The target was the ferrous iron transporter FeoA-like domain-containing protein from Bacillota.

Target sequence: MKTLKEAKVKETVIVTAVHGSGAIKRRVMDMGITKGVQIYVRKVAPLGDPIEITVRNYELSIRKADAEIIQVETA

Starting nanobody, numbered sequentially along the chain: QVQLQESGGGLVQAGGSLRLSCAASGRTSSLRAMGWFRQAPGTEREFVAAITLRDDYAYYADSVKGRFTISIDKAKNTVYLQMNSLKPEDTAVYYCAARSAGYPDPEFQYWGQGTQVTVSS

Predicted complex (target, then binder):
Amino acid sequence: MKTLKEAKVKETVIVTAVHGSGAIKRRVMDMGITKGVQIYVRKVAPLGDPIEITVRNYELSIRKADAEIIQVETA
Amino acid sequence: QVQLQESGGGLVQAGGSLRLSCAASGRTSSLRAMGWFRQAPGTEREFVAAITLRDDYAYYADSVKGRFTISIDKAKNTVYLQMNSLKPEDTAVYYCAARSAGYPDPEFQYWGQGTQVTVSS
């Protein structure tokens, strides 16, 4: 299982699932990260956290811990 | 079913500050995120900042991080954008935008009419 945490810089991925429950899942989904959404990984900070992504027409800075619940496949 | 009204735009010198406001009215209980986009003449509309409404998580475009701060007053259904250290390249029409639950598409569905911000050198 590949998550957004394992995606590489300049990789485009597609969300296949958002795992978990509670507040973290709600936040991820409220930011528009849901099944079928395309994500482009723009850059990763030197320590691997945060991960900077583009979702259609907006940018997000996402923490490694949140990225772990976002299952993806390479587009 | 949701109306967005921006205010706070104007003319400011480089290095200055402005605070934008966006009040949401109508069927606001389904809103999940609110934020700001901007568009300069001859360019595509670009993302600036947004905040999730259930847990107040703010996120920003790279070009404004450290200079702009988004916040929410939930009692007033009003989102603010504090813009500091303004540069001429920040000159644009700023649009408030909102996204509601029940849409699988990550796009913002509701838009205000825009407020002009002009930063002179």

All structures and effects on binding described here were computed, and none was measured.

## Mutant 1: positions 33 and 52

The swaps were A to M at position 33, in CDR1, and T to L at position 52, in CDR2. A33 had only grazed the target's D30, while T52 lay against its helical D30 and M31.

This mutant was a far better predicted binder and became the parent sequence. M33 reached the target's M31 and Y58, L52 added contact with its R27, and the binder's R32 gained a salt bridge to D30. The larger nonpolar side chains probably covered the surface around M31 more fully, though neither swap was tested alone.

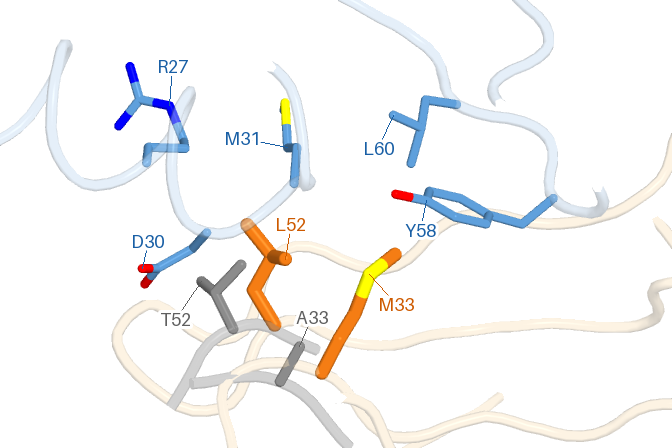
A to M at position 33 and T to L at position 52, with old side chains gray, new ones orange and the target's R27, D30, M31 and Y58 blue. These views use one predicted model apiece and draw its polar contacts as dashes; only those that persist from model to model count as bonds in the text.

## Mutant 2: positions 52 and 54

L to Y at position 52 came with R to E at position 54. L52 had rested on the target's R27, D30 and M31, while R54 lay along its R26 and formed a salt bridge with D30.

The modelled interaction got much weaker, and the parent sequence was kept. No reliable pose emerged. Glutamate may have repelled D30, and tyrosine may have crowded the helix.

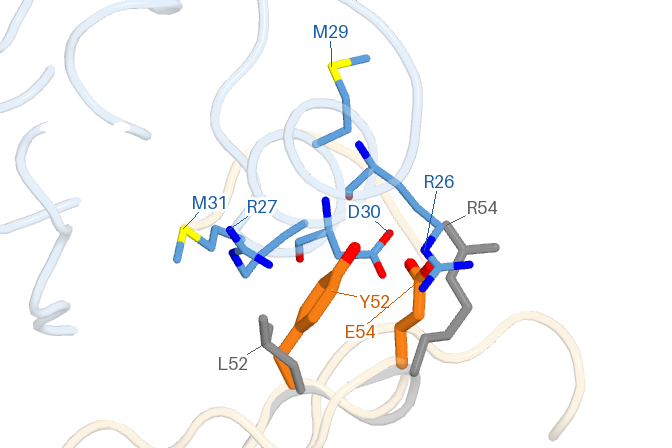
L to Y at position 52 and R to E at position 54, overlaid on the parent pose near target R26, R27, D30 and M31.

## Mutant 3: positions 33 and 106

This mutant carried M to Q at position 33 and P to L at position 106, in CDR3. M33 had touched the target's M31 and Y58, and P106 its G32, V37, V55 and R56.

It scored far below the parent sequence and could not be placed with confidence. A polar amide might suit M31 and Y58 poorly, and losing proline could have loosened CDR3.

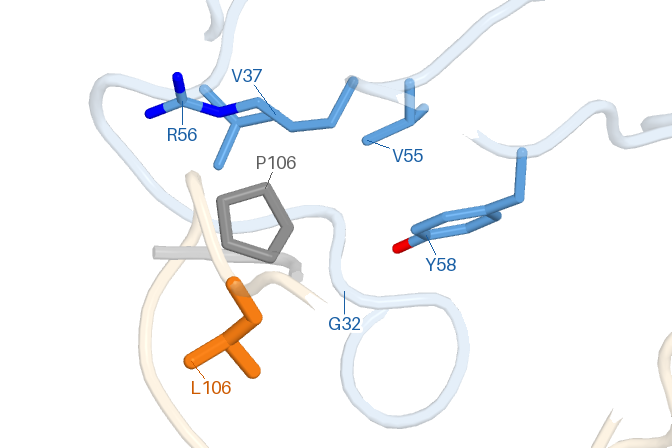
P to L at position 106, overlaid on the parent pose beside target G32, V37, V55 and R56.

## Mutant 4: positions 99 and 107

CDR3 received R to E at position 99 and E to G at position 107. R99 had hydrogen-bonded to the backbone of the target's D30, and E107 had leaned on its R56.

The pair was predicted to diminish binding greatly, leaving the pose uncertain. Glutamate cannot donate arginine's hydrogen bond, and glycine offered R56 no side chain, so either loss could have mattered.

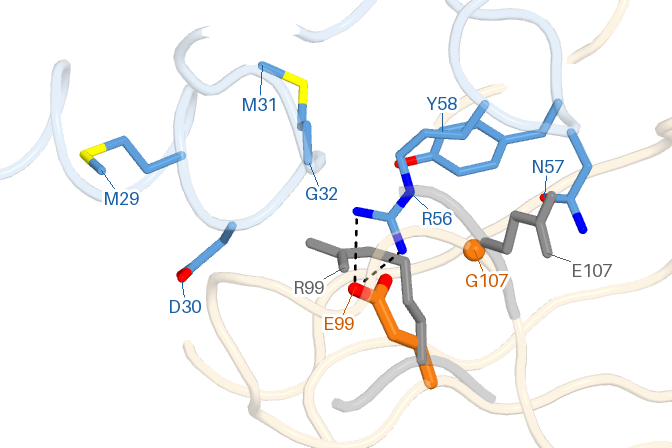
R to E at position 99 and E to G at position 107, with target D30 and R56.

## Mutant 5: positions 59 and 99

Y to L at position 59 accompanied R to L at position 99. The binder's Y59 had covered the target's M31, L60 and S61, and R99 had bonded to the D30 backbone.

The mutant was a poorer predicted binder and was set aside. Its pose shifted: L59 kept M31 and L60 but lost S61, and L99 met the target's Y58. The framework's F47 moved from Y58 to L60 and S61, and F37 left the target's N57. The new packing apparently did not make up for the lost contacts.

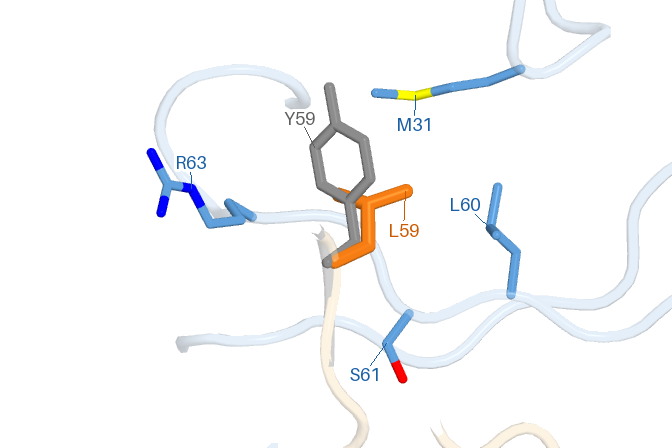
Y to L at position 59, with the old binder overlaid on the new pose near target M31, L60 and S61.

## Mutant 6: positions 32 and 54

The swaps were R to Q at position 32 and R to K at position 54. Both arginines had formed salt bridges with the target's D30.

The modelled interaction became far weaker, with no dependable pose. Lysine preserved the charge at 54, so either that charge was not enough or losing R32 was costly in itself.

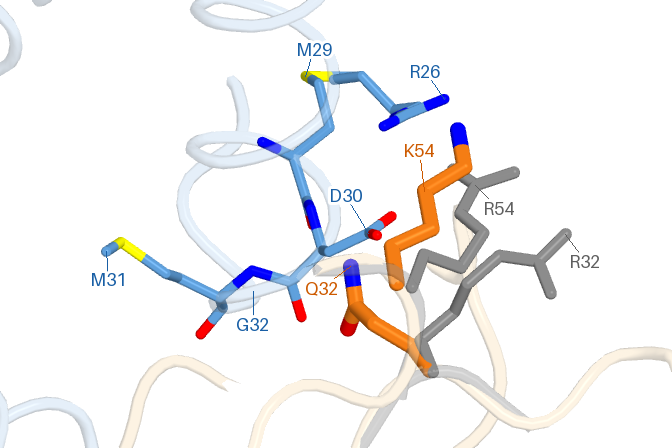
R to Q at position 32 and R to K at position 54, overlaid on the parent pose near target R26 and D30.

## Mutant 7: positions 32 and 54

R to T at position 32 and R to S at position 54 replaced the same partners of the target's D30.

This mutant scored far below the parent sequence. T32 still touched D30 and hydrogen-bonded to its backbone, but S54 only brushed it, and the binder's Y57 lost the target's R27. Short, neutral side chains seemed a poor substitute for the salt bridges.

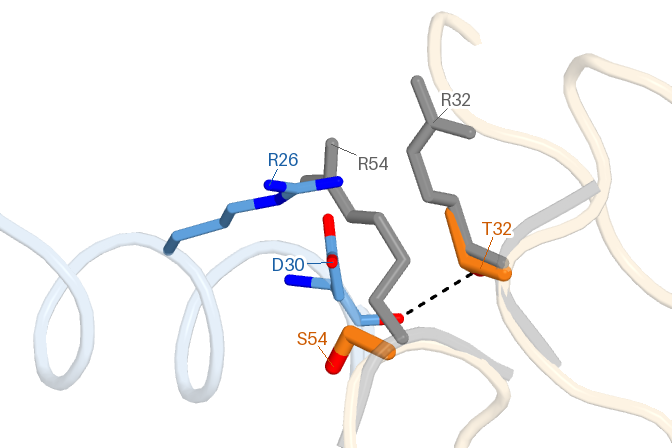
R to T at position 32 and R to S at position 54, beside target R26 and D30.

## Mutant 8: positions 99 and 106

R to F at position 99 was paired with P to G at position 106. R99 had bonded to the target's D30 backbone, while P106 nestled among its G32, V37, V55 and R56.

The result was a much poorer predicted binder whose placement was unresolved. Phenylalanine's ring could not supply the hydrogen bond, and glycine probably sacrificed both packing and loop stiffness.

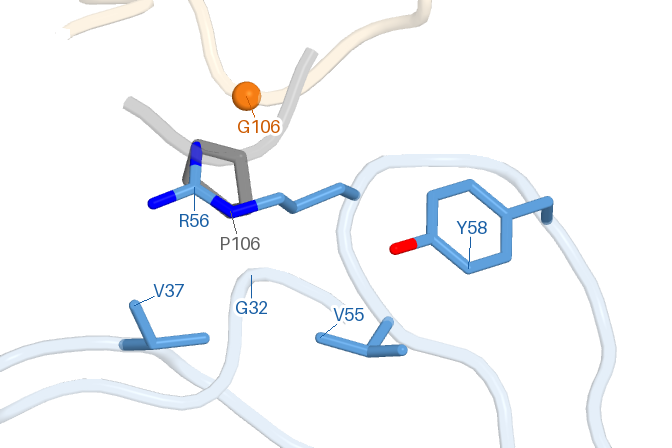
P to G at position 106, with target G32, V37, V55 and R56.

## Mutant 9: positions 55 and 107

This mutant combined D to R at position 55 with E to N at position 107. D55 had made glancing contact with the target's R27, and E107 had rested against its R56.

The swaps were predicted to diminish binding sharply. No pose was trustworthy, but removing acids near the target's arginines, and adding a positive charge by R27, plausibly spoiled the charge match.

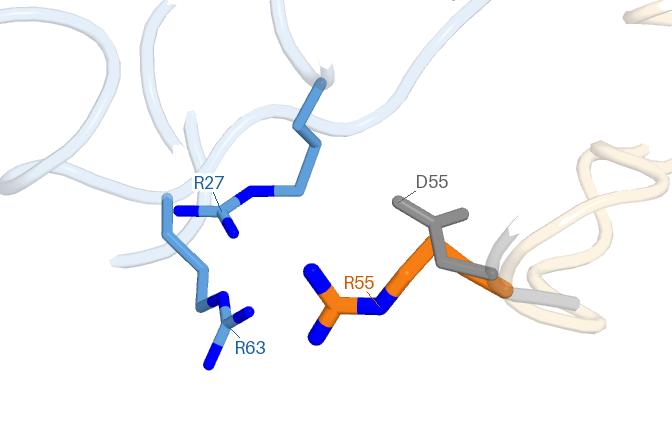
D to R at position 55, with target R27 and R63.

## Mutant 10: positions 55 and 105

D to N at position 55 came with D to S at position 105. D55 had sat at the edge of the target's R27, and D105 had formed a salt bridge with its R56.

The mutant scored far below the parent sequence and had no well-defined pose. Both swaps changed size little, which pointed to lost negative charge as a likely cause.

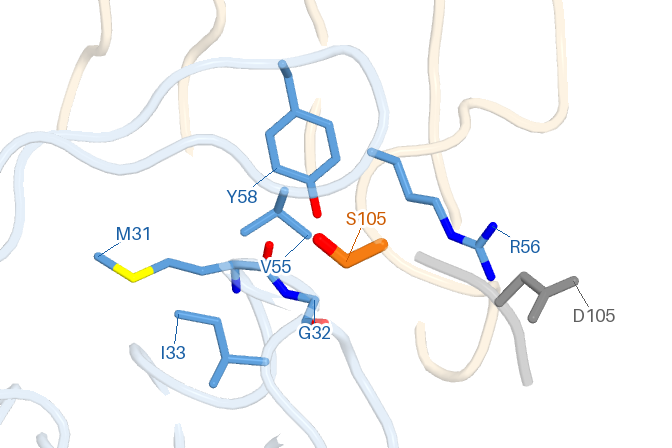
D to S at position 105, overlaid on the parent pose near target V55, R56 and Y58.

## Mutant 11: positions 32 and 54

The swaps were R to F at position 32 and R to N at position 54. Both old residues had paired with the target's D30, and R54 had also touched its R26.

The modelled interaction weakened greatly, and the binder's position was uncertain. Presumably neither a ring nor an amide could replace the positive charges around D30.

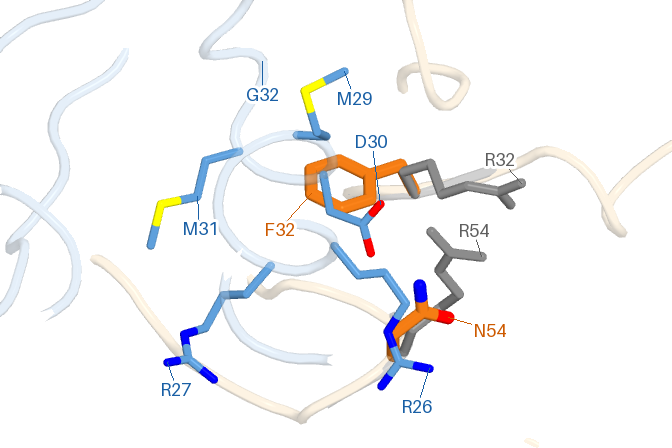
R to F at position 32 and R to N at position 54, overlaid on the parent pose near target R26 and D30.

## Mutant 12: positions 52 and 59

CDR2 received L to M at position 52 and Y to N at position 59. L52 had touched the target's R27, D30 and M31, and Y59 its M31, L60 and S61.

This was a poorer predicted binder, so the parent sequence stayed. M52 lost R27, and N59 lost M31 while hydrogen-bonding to the S61 backbone. The binder's Y57 moved from R27 to M31 and S61, and D55 gained a salt bridge to R27. The new polar contacts may have been worth less than the packing of leucine and tyrosine.

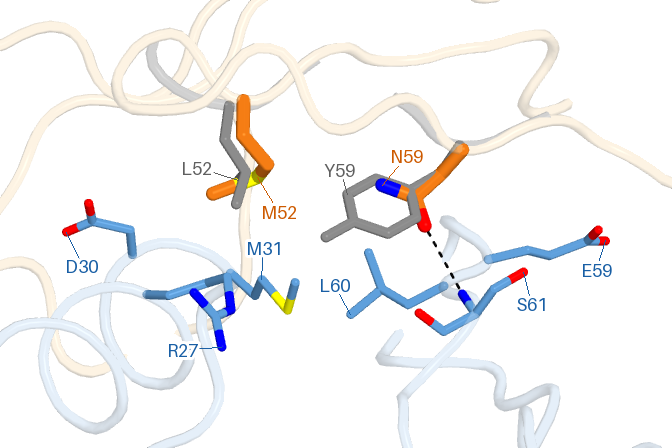
L to M at position 52 and Y to N at position 59, with target R27, M31, L60 and S61.

## Mutant 13: positions 55 and 105

D to S at position 55 accompanied D to G at position 105. D55 had skimmed the target's R27, and D105 had paired with its R56.

Together they were predicted to diminish binding severely. S55 still skimmed R27, G105 made no lasting contact, and the binder's R54 slipped off the target's R26. P106 gained a backbone hydrogen bond to the target's Y58, but this apparently could not offset the missing acids.

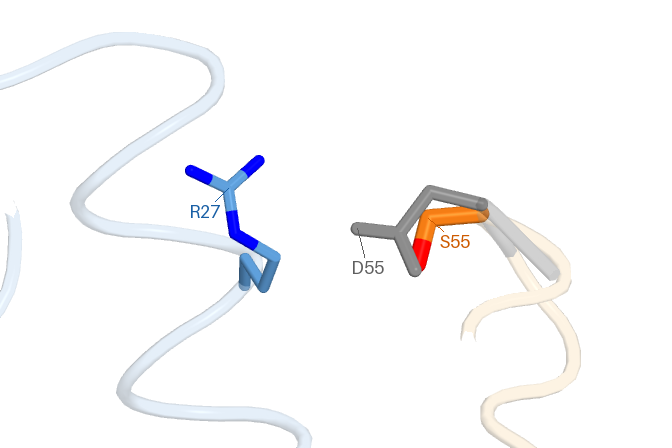
D to S at position 55, beside target R27.

## Mutant 14: positions 54 and 107

This mutant carried R to H at position 54 and E to D at position 107. R54 had engaged the target's R26 and D30, and E107 its R56.

It scored below the parent sequence and was dropped. H54 hydrogen-bonded to D30, while D107 and D55 formed salt bridges with the target's R56 and R27, respectively. Given those gains, losing arginine's salt bridge and its contact with R26 seemed the likelier cost.

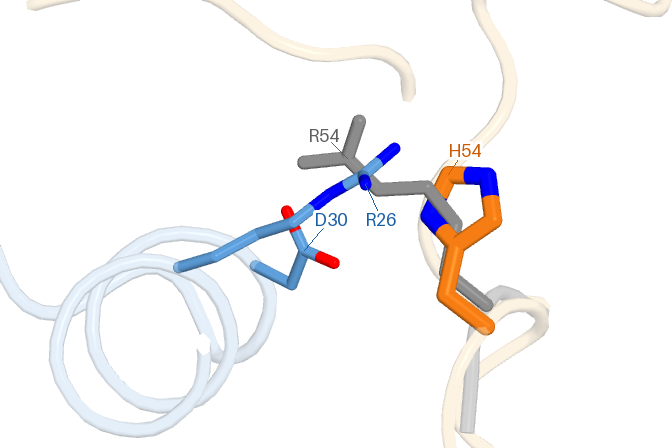
R to H at position 54, with target R26 and D30.

## Mutant 15: positions 57 and 108

The swaps were Y to M at position 57, in CDR2, and F to L at position 108, in CDR3. Y57 had lain against the target's R27, and F108 against its Y58.

The pair was predicted to boost binding, and this mutant became the parent sequence. M57 only grazed R27, and L108 had no persistent contact. However, the binder's F37 and A50 now met Y58, and D55 formed a salt bridge with R27. Its D62 and K65 lost salt bridges to the target's R42 and E52, though D62 also moved clear of the like-charged E59. The new side chains' own contacts did not explain the gain; removing the rings may have let their neighbors settle closer.

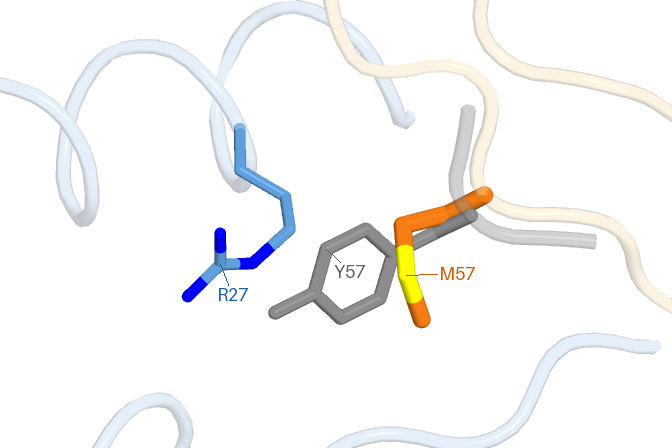
Y to M at position 57, beside target R27.

## Mutant 16: positions 52 and 54

L to T at position 52 came with R to P at position 54. L52 had covered the target's R27, D30 and M31, and R54 had met its R26 and D30.

The modelled interaction got far weaker, with no credible pose. Threonine offered less nonpolar surface, while proline removed the salt bridge and may have distorted CDR2.

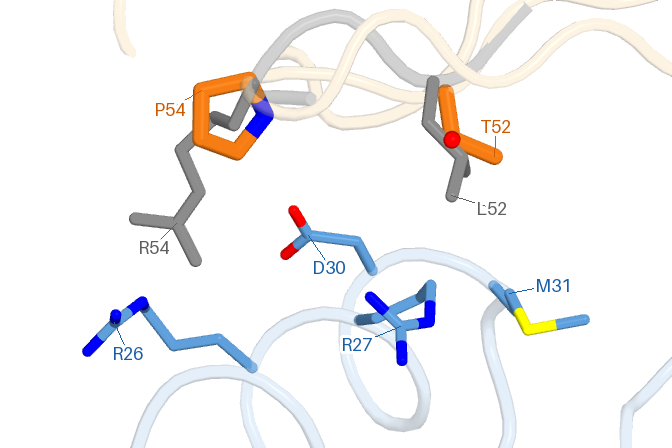
L to T at position 52 and R to P at position 54, overlaid on the parent pose near target R26, R27, D30 and M31.

## What the predictions favored

Mutant 15, carrying M33, L52, M57 and L108, was the best design overall. It was a far better predicted binder than the starting nanobody, with a confidently modelled interface.

Final sequence: QVQLQESGGGLVQAGGSLRLSCAASGRTSSLRMMGWFRQAPGTEREFVAAILLRDDMAYYADSVKGRFTISIDKAKNTVYLQMNSLKPEDTAVYYCAARSAGYPDPELQYWGQGTQVTVSS

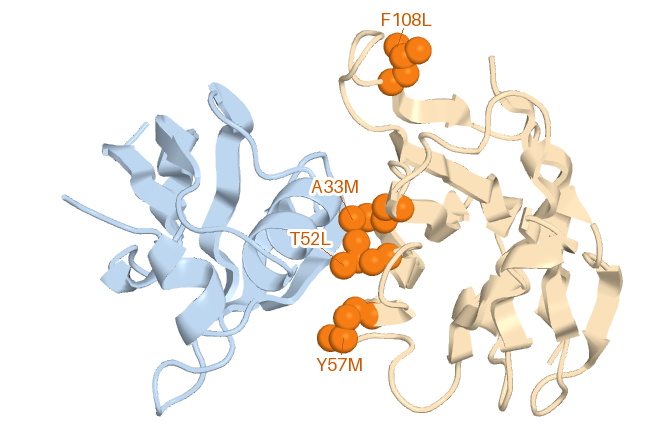
The whole final complex, with the target pale blue, the binder pale orange and side chains that differ from the start as orange spheres.

On the target's helix, the predictions favored arginines at binder positions 32 and 54 for salt bridges to D30, and at 99 for a hydrogen bond to its backbone. They favored medium-sized nonpolar side chains around the target's M31, with methionine at 33 and leucine at 52. The target's Y58 was cradled by the binder's M33, F37, F47, A50 and Q109, while the binder's Y59 covered the target's L60 and S61. Rings at 57 and 108 were dispensable.

Acids were preferred at binder positions 55 and 107, facing the target's R27 and R56. Mutants that replaced D105 or P106 also scored far lower, although neither was among the final design's contacts. Because swaps always came in pairs, each single-position preference remained an inference. Overall, the predictions argued against removing or reversing the charges facing D30, R27 and R56, shrinking Y59, or giving up the proline at 106.